The target is the universal stress protein from Chromatiaceae.

Target sequence: MNAGEYTHLLVAVDFEPESEVVVARAQRLRHLTGARLTLLHVIEHIPPSMEYLTLGYSGEIALPENRELEAELLAVAVRQMDELGEQLDVAAPDRLVRVGATGHVIDDVAEELGADLVILGRHGRHGLLGLFGSTARTVLRHSTCDVLCVKIDEGST

Starting minibinder sequence: SEELAMVEARLYSYYRGVLEYAGRYKQARNDGEPQAIVDYHYSEYMFHRREALIHRALRKALRAAQ

Computed backbone of the complex, before any changes:
């Protein structure tokens, strides 16, 4: 078996300019292998309960403004994904936006899709020992498919 | 109007900041990074979230004034 036998790639994207190398690598592998490529963005948000706990008990309830804010945040993420998908010629069914813990969501989506390669970024500033970030460790520990970690440049320019 | 368009552009930018810094905060915390780094990302998340809420209110007021 060689890398040319991949059939479905899943790439985790964060829309940051410095992460363009991750997307470029995934696109190159897609073209080299002929595999299907699915784009995934995971929204990490801090739920209102964090504010409740830090401020003590206030009787706070889910306000309509908070629900509207979260809906608009989702719409922004979808807009950014649609722009990326158009740029890469990736069709709408392969543009996924999810909410949750990034590593676990990646593993769950990879399993649901039957992806055989997960592609994600790794920043090089996780210490001088070159340790993987928690997202990569979660995916590696629980994934049933191959994982490619693409190093992201941490230069200021 | 120009005012409304400017507010909407700023709001979009603040939403992107909310998404970005929520992710950075959670990753830094889960990776066990120094507390100063974790706190910086949290403060940026909160700043962008507060600005988004303010600009949503301004957008609503500008739309009502039409």
């Amino acid at each position: 078996m060689n890398a040319g036998e991949y059939t479905h790639l899943l790439v985790a994207v964060d829309f940051e300019p410095e992460s363009e190398v991750v997307v470029a690598r995934a696109q190159r592998l897609r073209h080299l292998t002929g595999a299907r490529l699915t784009l995934l963005h995971v929204i990490e948000h801090i739920p209102p309960s964090m504010e409740y706990l830090t401020l003590g008990y206030s009787g706070e309830i889910a306000l309509p403004e908070n629900r509207e804010l979260e809906a608009e945040l989702l719409a922004v993420a979808v807009r950014q994904m649609d722009e990326l998908g158009e740029q890469l010629d990736v069709a709408a069914p392969d543009r996924l936006v999810r909410v949750g813990a990034t590593g676990h969501v990646i593993d769950d989506v990879a399993e649901e899709l039957g992806a055989d390669l997960v592609i994600l970024g790794r920043h090089g500033r996780h210490g001088l020992l070159g340790l993987f970030g928690s997202t990569a460790r979660t995916v590696l520990r629980h994934s049933t498919c191959d994982v490619l970690c693409v190093k992201i440049d941490e230069g200021s320019t | 109007s120009e005012e409304l368009a400017m507010v909407e552009a700023r709001l979009y930018s603040y939403y992107r900041g909310v998404l970005e810094y929520a992710g950075r905060y959670k990753q830094a915390r889960n990776d066990g990074e120094p507390q100063a780094i974790v706190d910086y990302h949290y403060s940026e998340y909160m700043f962008h979230r507060r600005e988004a809420l303010i600009h949503r209110a301004l957008r609503k007021a500008l739309r009502a004034a039409q």

All structures and outcomes described here are computed predictions, and none has been confirmed by experiment.

The first step combines R16L and D31A in the binder's first helix, where R16 rests against target Q80 and D31 hydrogen-bonds to target S134. The pair likely disfavors complex formation, by a large margin. No reliable bound arrangement emerges, and the cost cannot be divided between the two replacements. The starting design remains the running best.

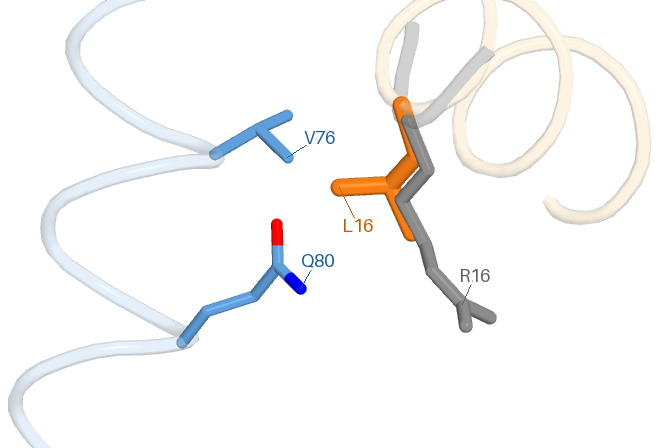
R16L is overlaid on the earlier pose near target V76 and Q80, with the old side chain gray, the new one orange and target residues blue. The close-ups each come from a single predicted structure, whose polar contacts are dashed; the discussion ignores those that don't recur across predictions.

L19W alters a first-helix leucine that nestles among target I43, L73, V76 and A77. The predicted interaction is much weaker than that of the running best. The variant has no dependable placement, but a plausible reason is that the indole ring is too large for a hydrophobic patch that accommodates leucine.

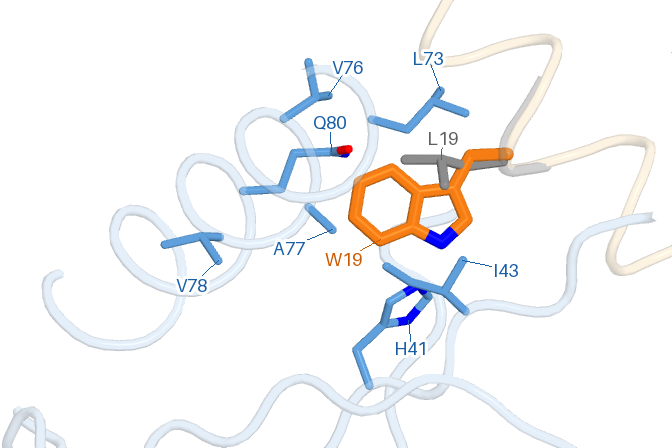
L19W is overlaid on the earlier pose among target I43, L73, V76 and A77.

R29M and D31Y come together near the end of the first helix, where R29 grazes target M50 and D31 bonds to target S134. This binder roughly matches the running best in predicted binding and is not kept. M29 has no lasting partner, while Y31 lies against target R122, H123 and G133 and hydrogen-bonds to the H123 backbone. Binder N30 takes up a hydrogen bond to target S134, so new contacts may offset those lost.

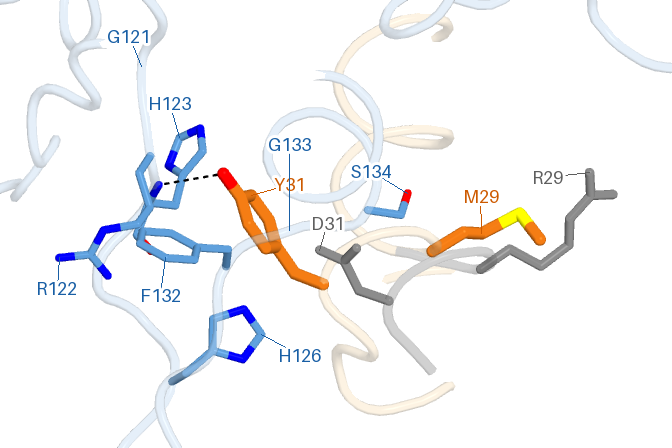
D31Y and R29M are shown with target R122, H123, G133 and S134.

L53V shortens a second-helix residue that makes no consistent contact with the target. The modelled hold becomes much looser, and the bound position is uncertain. The contacts do not explain this, although the β-branched valine may suit the helix less well than leucine.

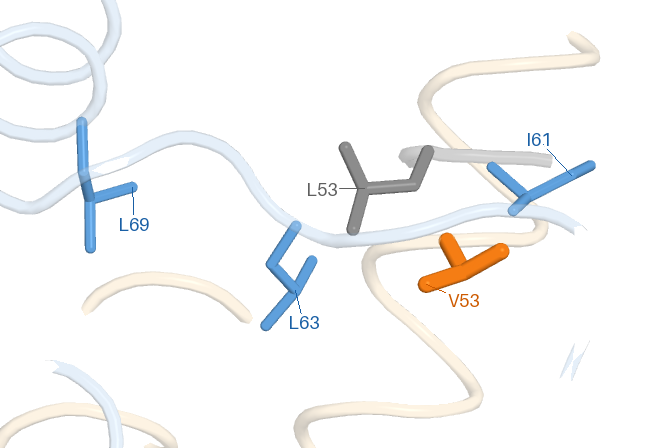
L53V is shown with target I61, L63 and L69.

A22I and K26I replace neighbors on the first helix: A22 brushes target E44, and K26 lies across target E44 and I46. Predicted binding goes down, and no clear arrangement is found. Crowding at position 22 or the loss of a positive charge near the glutamate could be responsible, but the step separates neither effect.

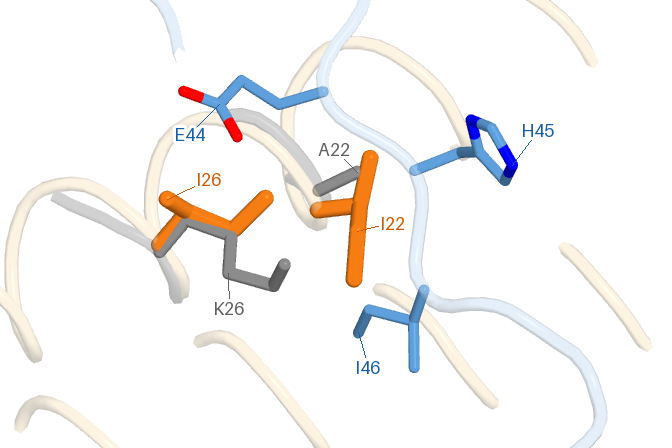
K26I and A22I are overlaid on the earlier pose beside target E44, H45 and I46.

L19A and D31H change the leucine on the target's hydrophobic patch and the aspartate at target S134. If they go ahead, the running best is expected to be the better binder by far. New contacts cannot be assigned. Alanine probably leaves the patch underfilled, which together with L19W suggests a size requirement, though the histidine may share the blame.

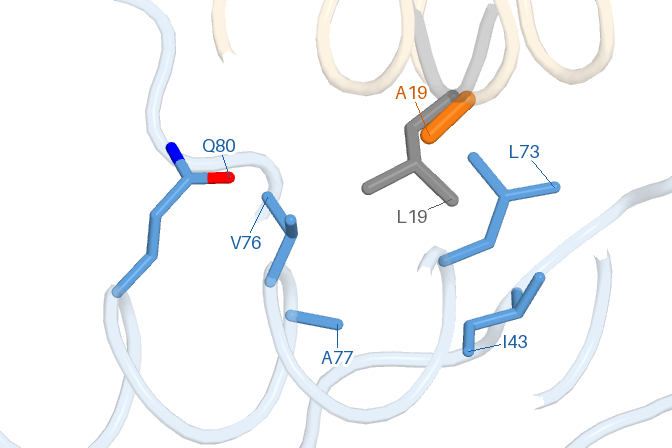
L19A is overlaid on the earlier pose among target I43, L73, V76 and A77.

Y25R replaces a first-helix tyrosine that leans on target I46. It likely disfavors complex formation strongly, and the model settles on no trustworthy pose. A flexible, charged arginine is presumably a poor substitute for an aromatic face against isoleucine.

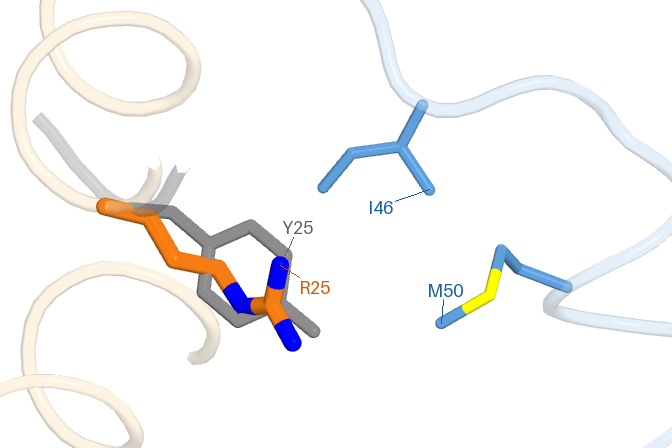
Y25R is overlaid on the earlier pose near target I46 and M50.

R49A trims a second-helix arginine that forms a salt bridge with target E51, hydrogen-bonds to N66 and touches L69. The computed interaction is far weaker than that of the running best. The resulting geometry is unclear, but a methyl group can supply neither the reach nor the polar bonds of arginine, which probably accounts for the loss.

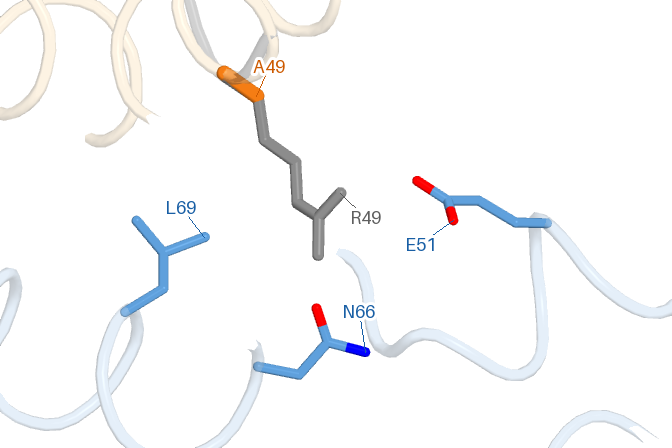
R49A is overlaid on the earlier pose with target E51, N66 and L69.

G23I and A52V enlarge one small residue in each helix, with G23 only skimming target E44 and A52 target L69. This binder is predicted to underperform the running best by a wide margin and cannot be placed reliably. Either larger side chain might prevent a close approach or disturb the binder's own packing.

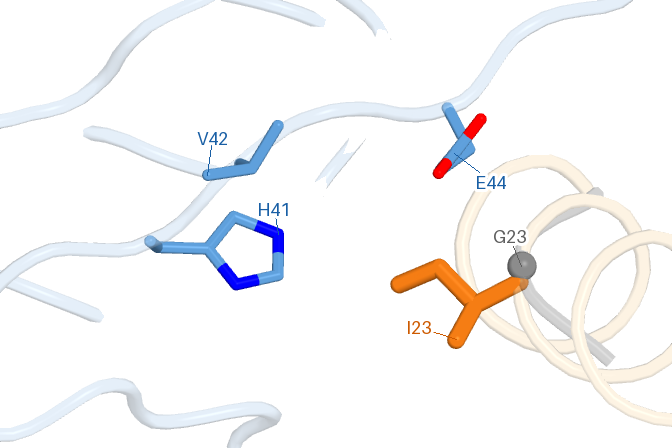
G23I is overlaid on the earlier pose near target H41, V42 and E44.

R16Y changes only the binder arginine that rests on target Q80. The predicted hold is much looser, with no well-defined complex. Since the variant containing R16L also fares poorly, this position may need a long, positively charged side chain more than a hydrophobic or aromatic one.

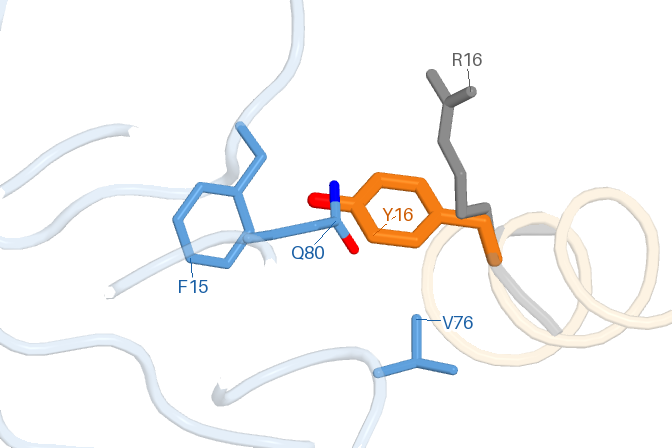
R16Y is overlaid on the earlier pose near target F15, V76 and Q80.

E20R reverses the charge of a first-helix glutamate that sits against target E16. Predicted binding goes up sharply, and the variant becomes the running best. R20 forms a salt bridge with target E16, so the likely cause is that repulsion has become attraction. Other contacts adjust: binder A22 and Y25 now meet target P47, while binder Y15 loses its hydrogen bond to target E72 and binder R49 its salt bridge to target E51.

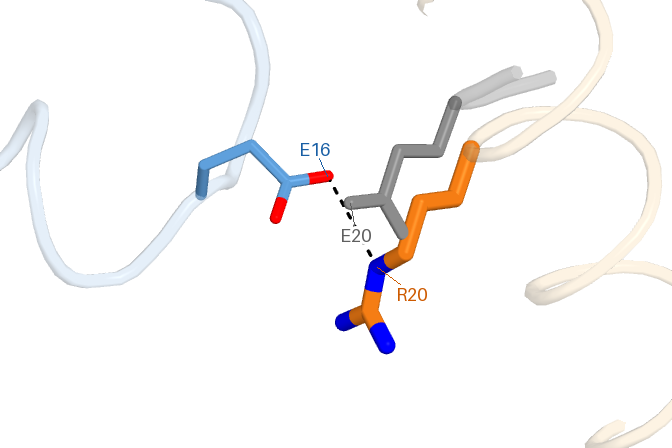
E20R is shown with target E16.

R59K exchanges one basic residue for another in the second helix, where R59 forms a salt bridge with target E72. If it goes ahead, the running best is predicted to remain much the better binder. The variant yields no secure pose. Charge alone appears insufficient, perhaps because lysine lacks the reach and paired hydrogen bonds that arginine offers a carboxylate.

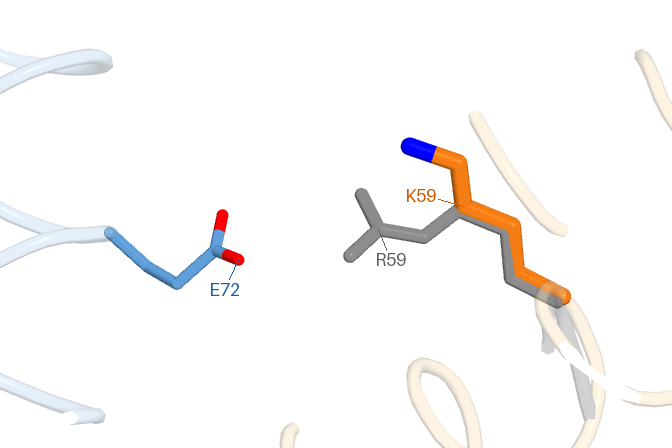
R59K is overlaid on the earlier pose opposite target E72.

Y12E and Y15L replace two first-helix tyrosines, with Y12 lying on target V76 and R79, and Y15 on target L69, E72, L73 and V76. The pair likely favors complex formation, and both are carried forward. E12 forms a salt bridge with target R79, while L15 keeps the tyrosine's partners except L69. The binder also shifts, pairing its R16 with target E83 and bringing its Y25 and K26 onto target I46 as the P47 contacts lapse. Better charge matching may underlie the gain, but neither replacement can be credited alone.

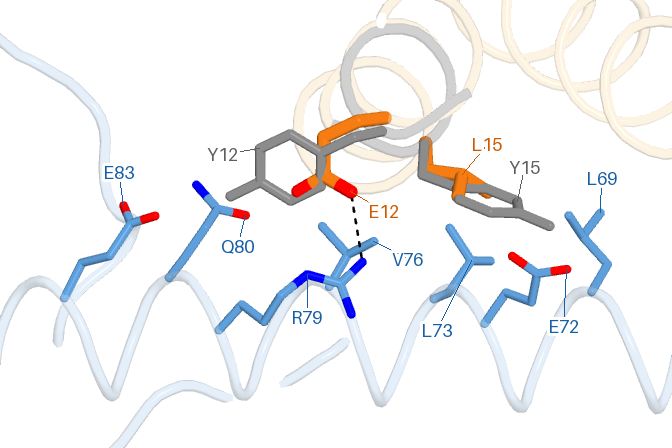
Y15L and Y12E are shown with target L69, E72, L73, V76, R79 and E83.

N30I replaces a first-helix asparagine in marginal contact with target S134. The modelled interaction is weaker than that of the running best. I30 presses against the serine, and binder D31 loses a hydrogen bond to it. Trading a polar bond for nonpolar contact probably suits this spot poorly, even though binder Y45 gains a hydrogen bond to target E51.

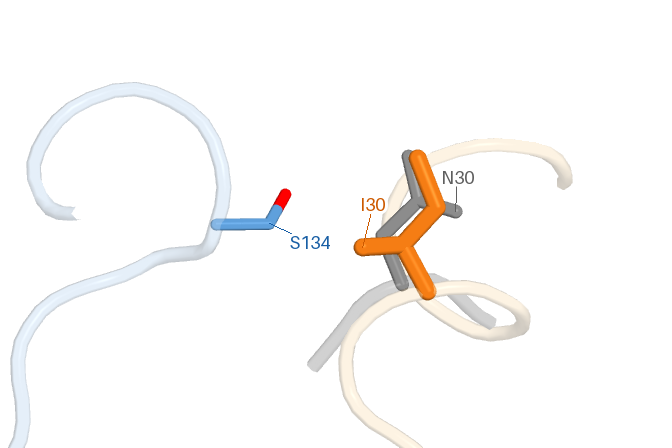
N30I is shown with target S134.

R56M replaces a second-helix arginine that forms salt bridges with target E68 and E72. This binder outperforms the running best in predicted binding and takes its place. M56 lies against target P64, E68, L69 and E72, binder L53 reaches target P64, and binder R24 regains its salt bridge with target E18. Nonpolar packing around the proline and leucine seems to be worth more here than ion pairs, which must compete with water.

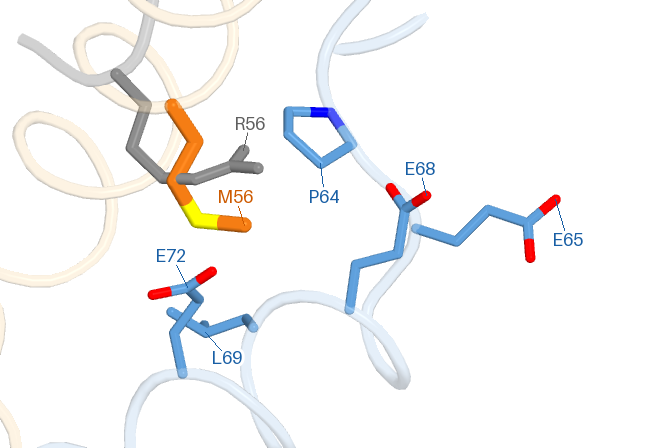
R56M is shown with target P64, E68, L69 and E72.

Y42L alters a second-helix tyrosine at the fringe of target I46 and S49. The predicted hold is neither appreciably tighter nor looser, and the replacement is not kept. L42 finds no regular partner, and binder K26 slips off target I46, suggesting that these contacts contribute little.

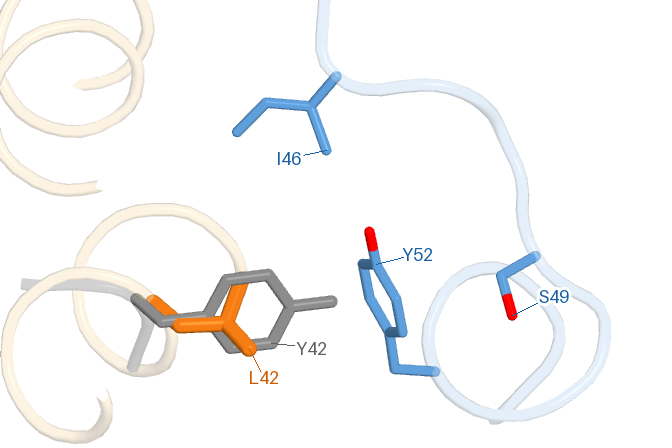
Y42L is shown with target I46, S49 and Y52.

The best design overall carries Y12E, Y15L, E20R and R56M. It is predicted to bind far better than the starting design, and its interface is modelled with confidence.

Final sequence: SEELAMVEARLESYLRGVLRYAGRYKQARNDGEPQAIVDYHYSEYMFHRREALIHMALRKALRAAQ

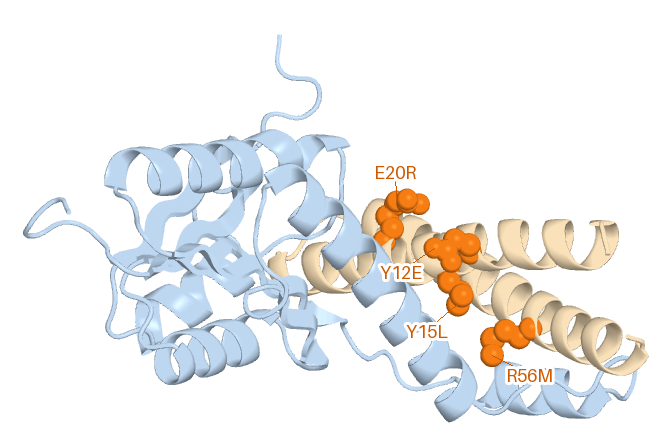
The whole final complex is shown with the target pale blue, the binder pale orange and the side chains that differ from the start as orange spheres.

For this target, the predictions favor a hydrophobic center surrounded by complementary charges. Binder L15, V18 and L19 cover the patch around target L73, with leucine the preferred size among those tried at position 19. An aromatic residue at binder position 25 suits target I46, and binder L53 and M56 suit target P64 and L69.

Around that center, the predictions favor binder arginines: at position 20 for target E16, at 16 for Q80 and E83, at 49 for N66 and L69, and at 59 for E72. Glutamate at binder position 12 complements target R79, although it is tested only alongside Y15L. A hydrogen-bonding partner for target S134 also appears useful, whereas binder position 42 tolerates leucine.

The features to avoid, by the same predictions, are a negative charge facing target E16, tryptophan at binder position 19, lysine at 59, and β-branched residues at 30 or 53. Added bulk at binder positions 22, 23 and 52 is also suspect, though that evidence comes only from paired replacements.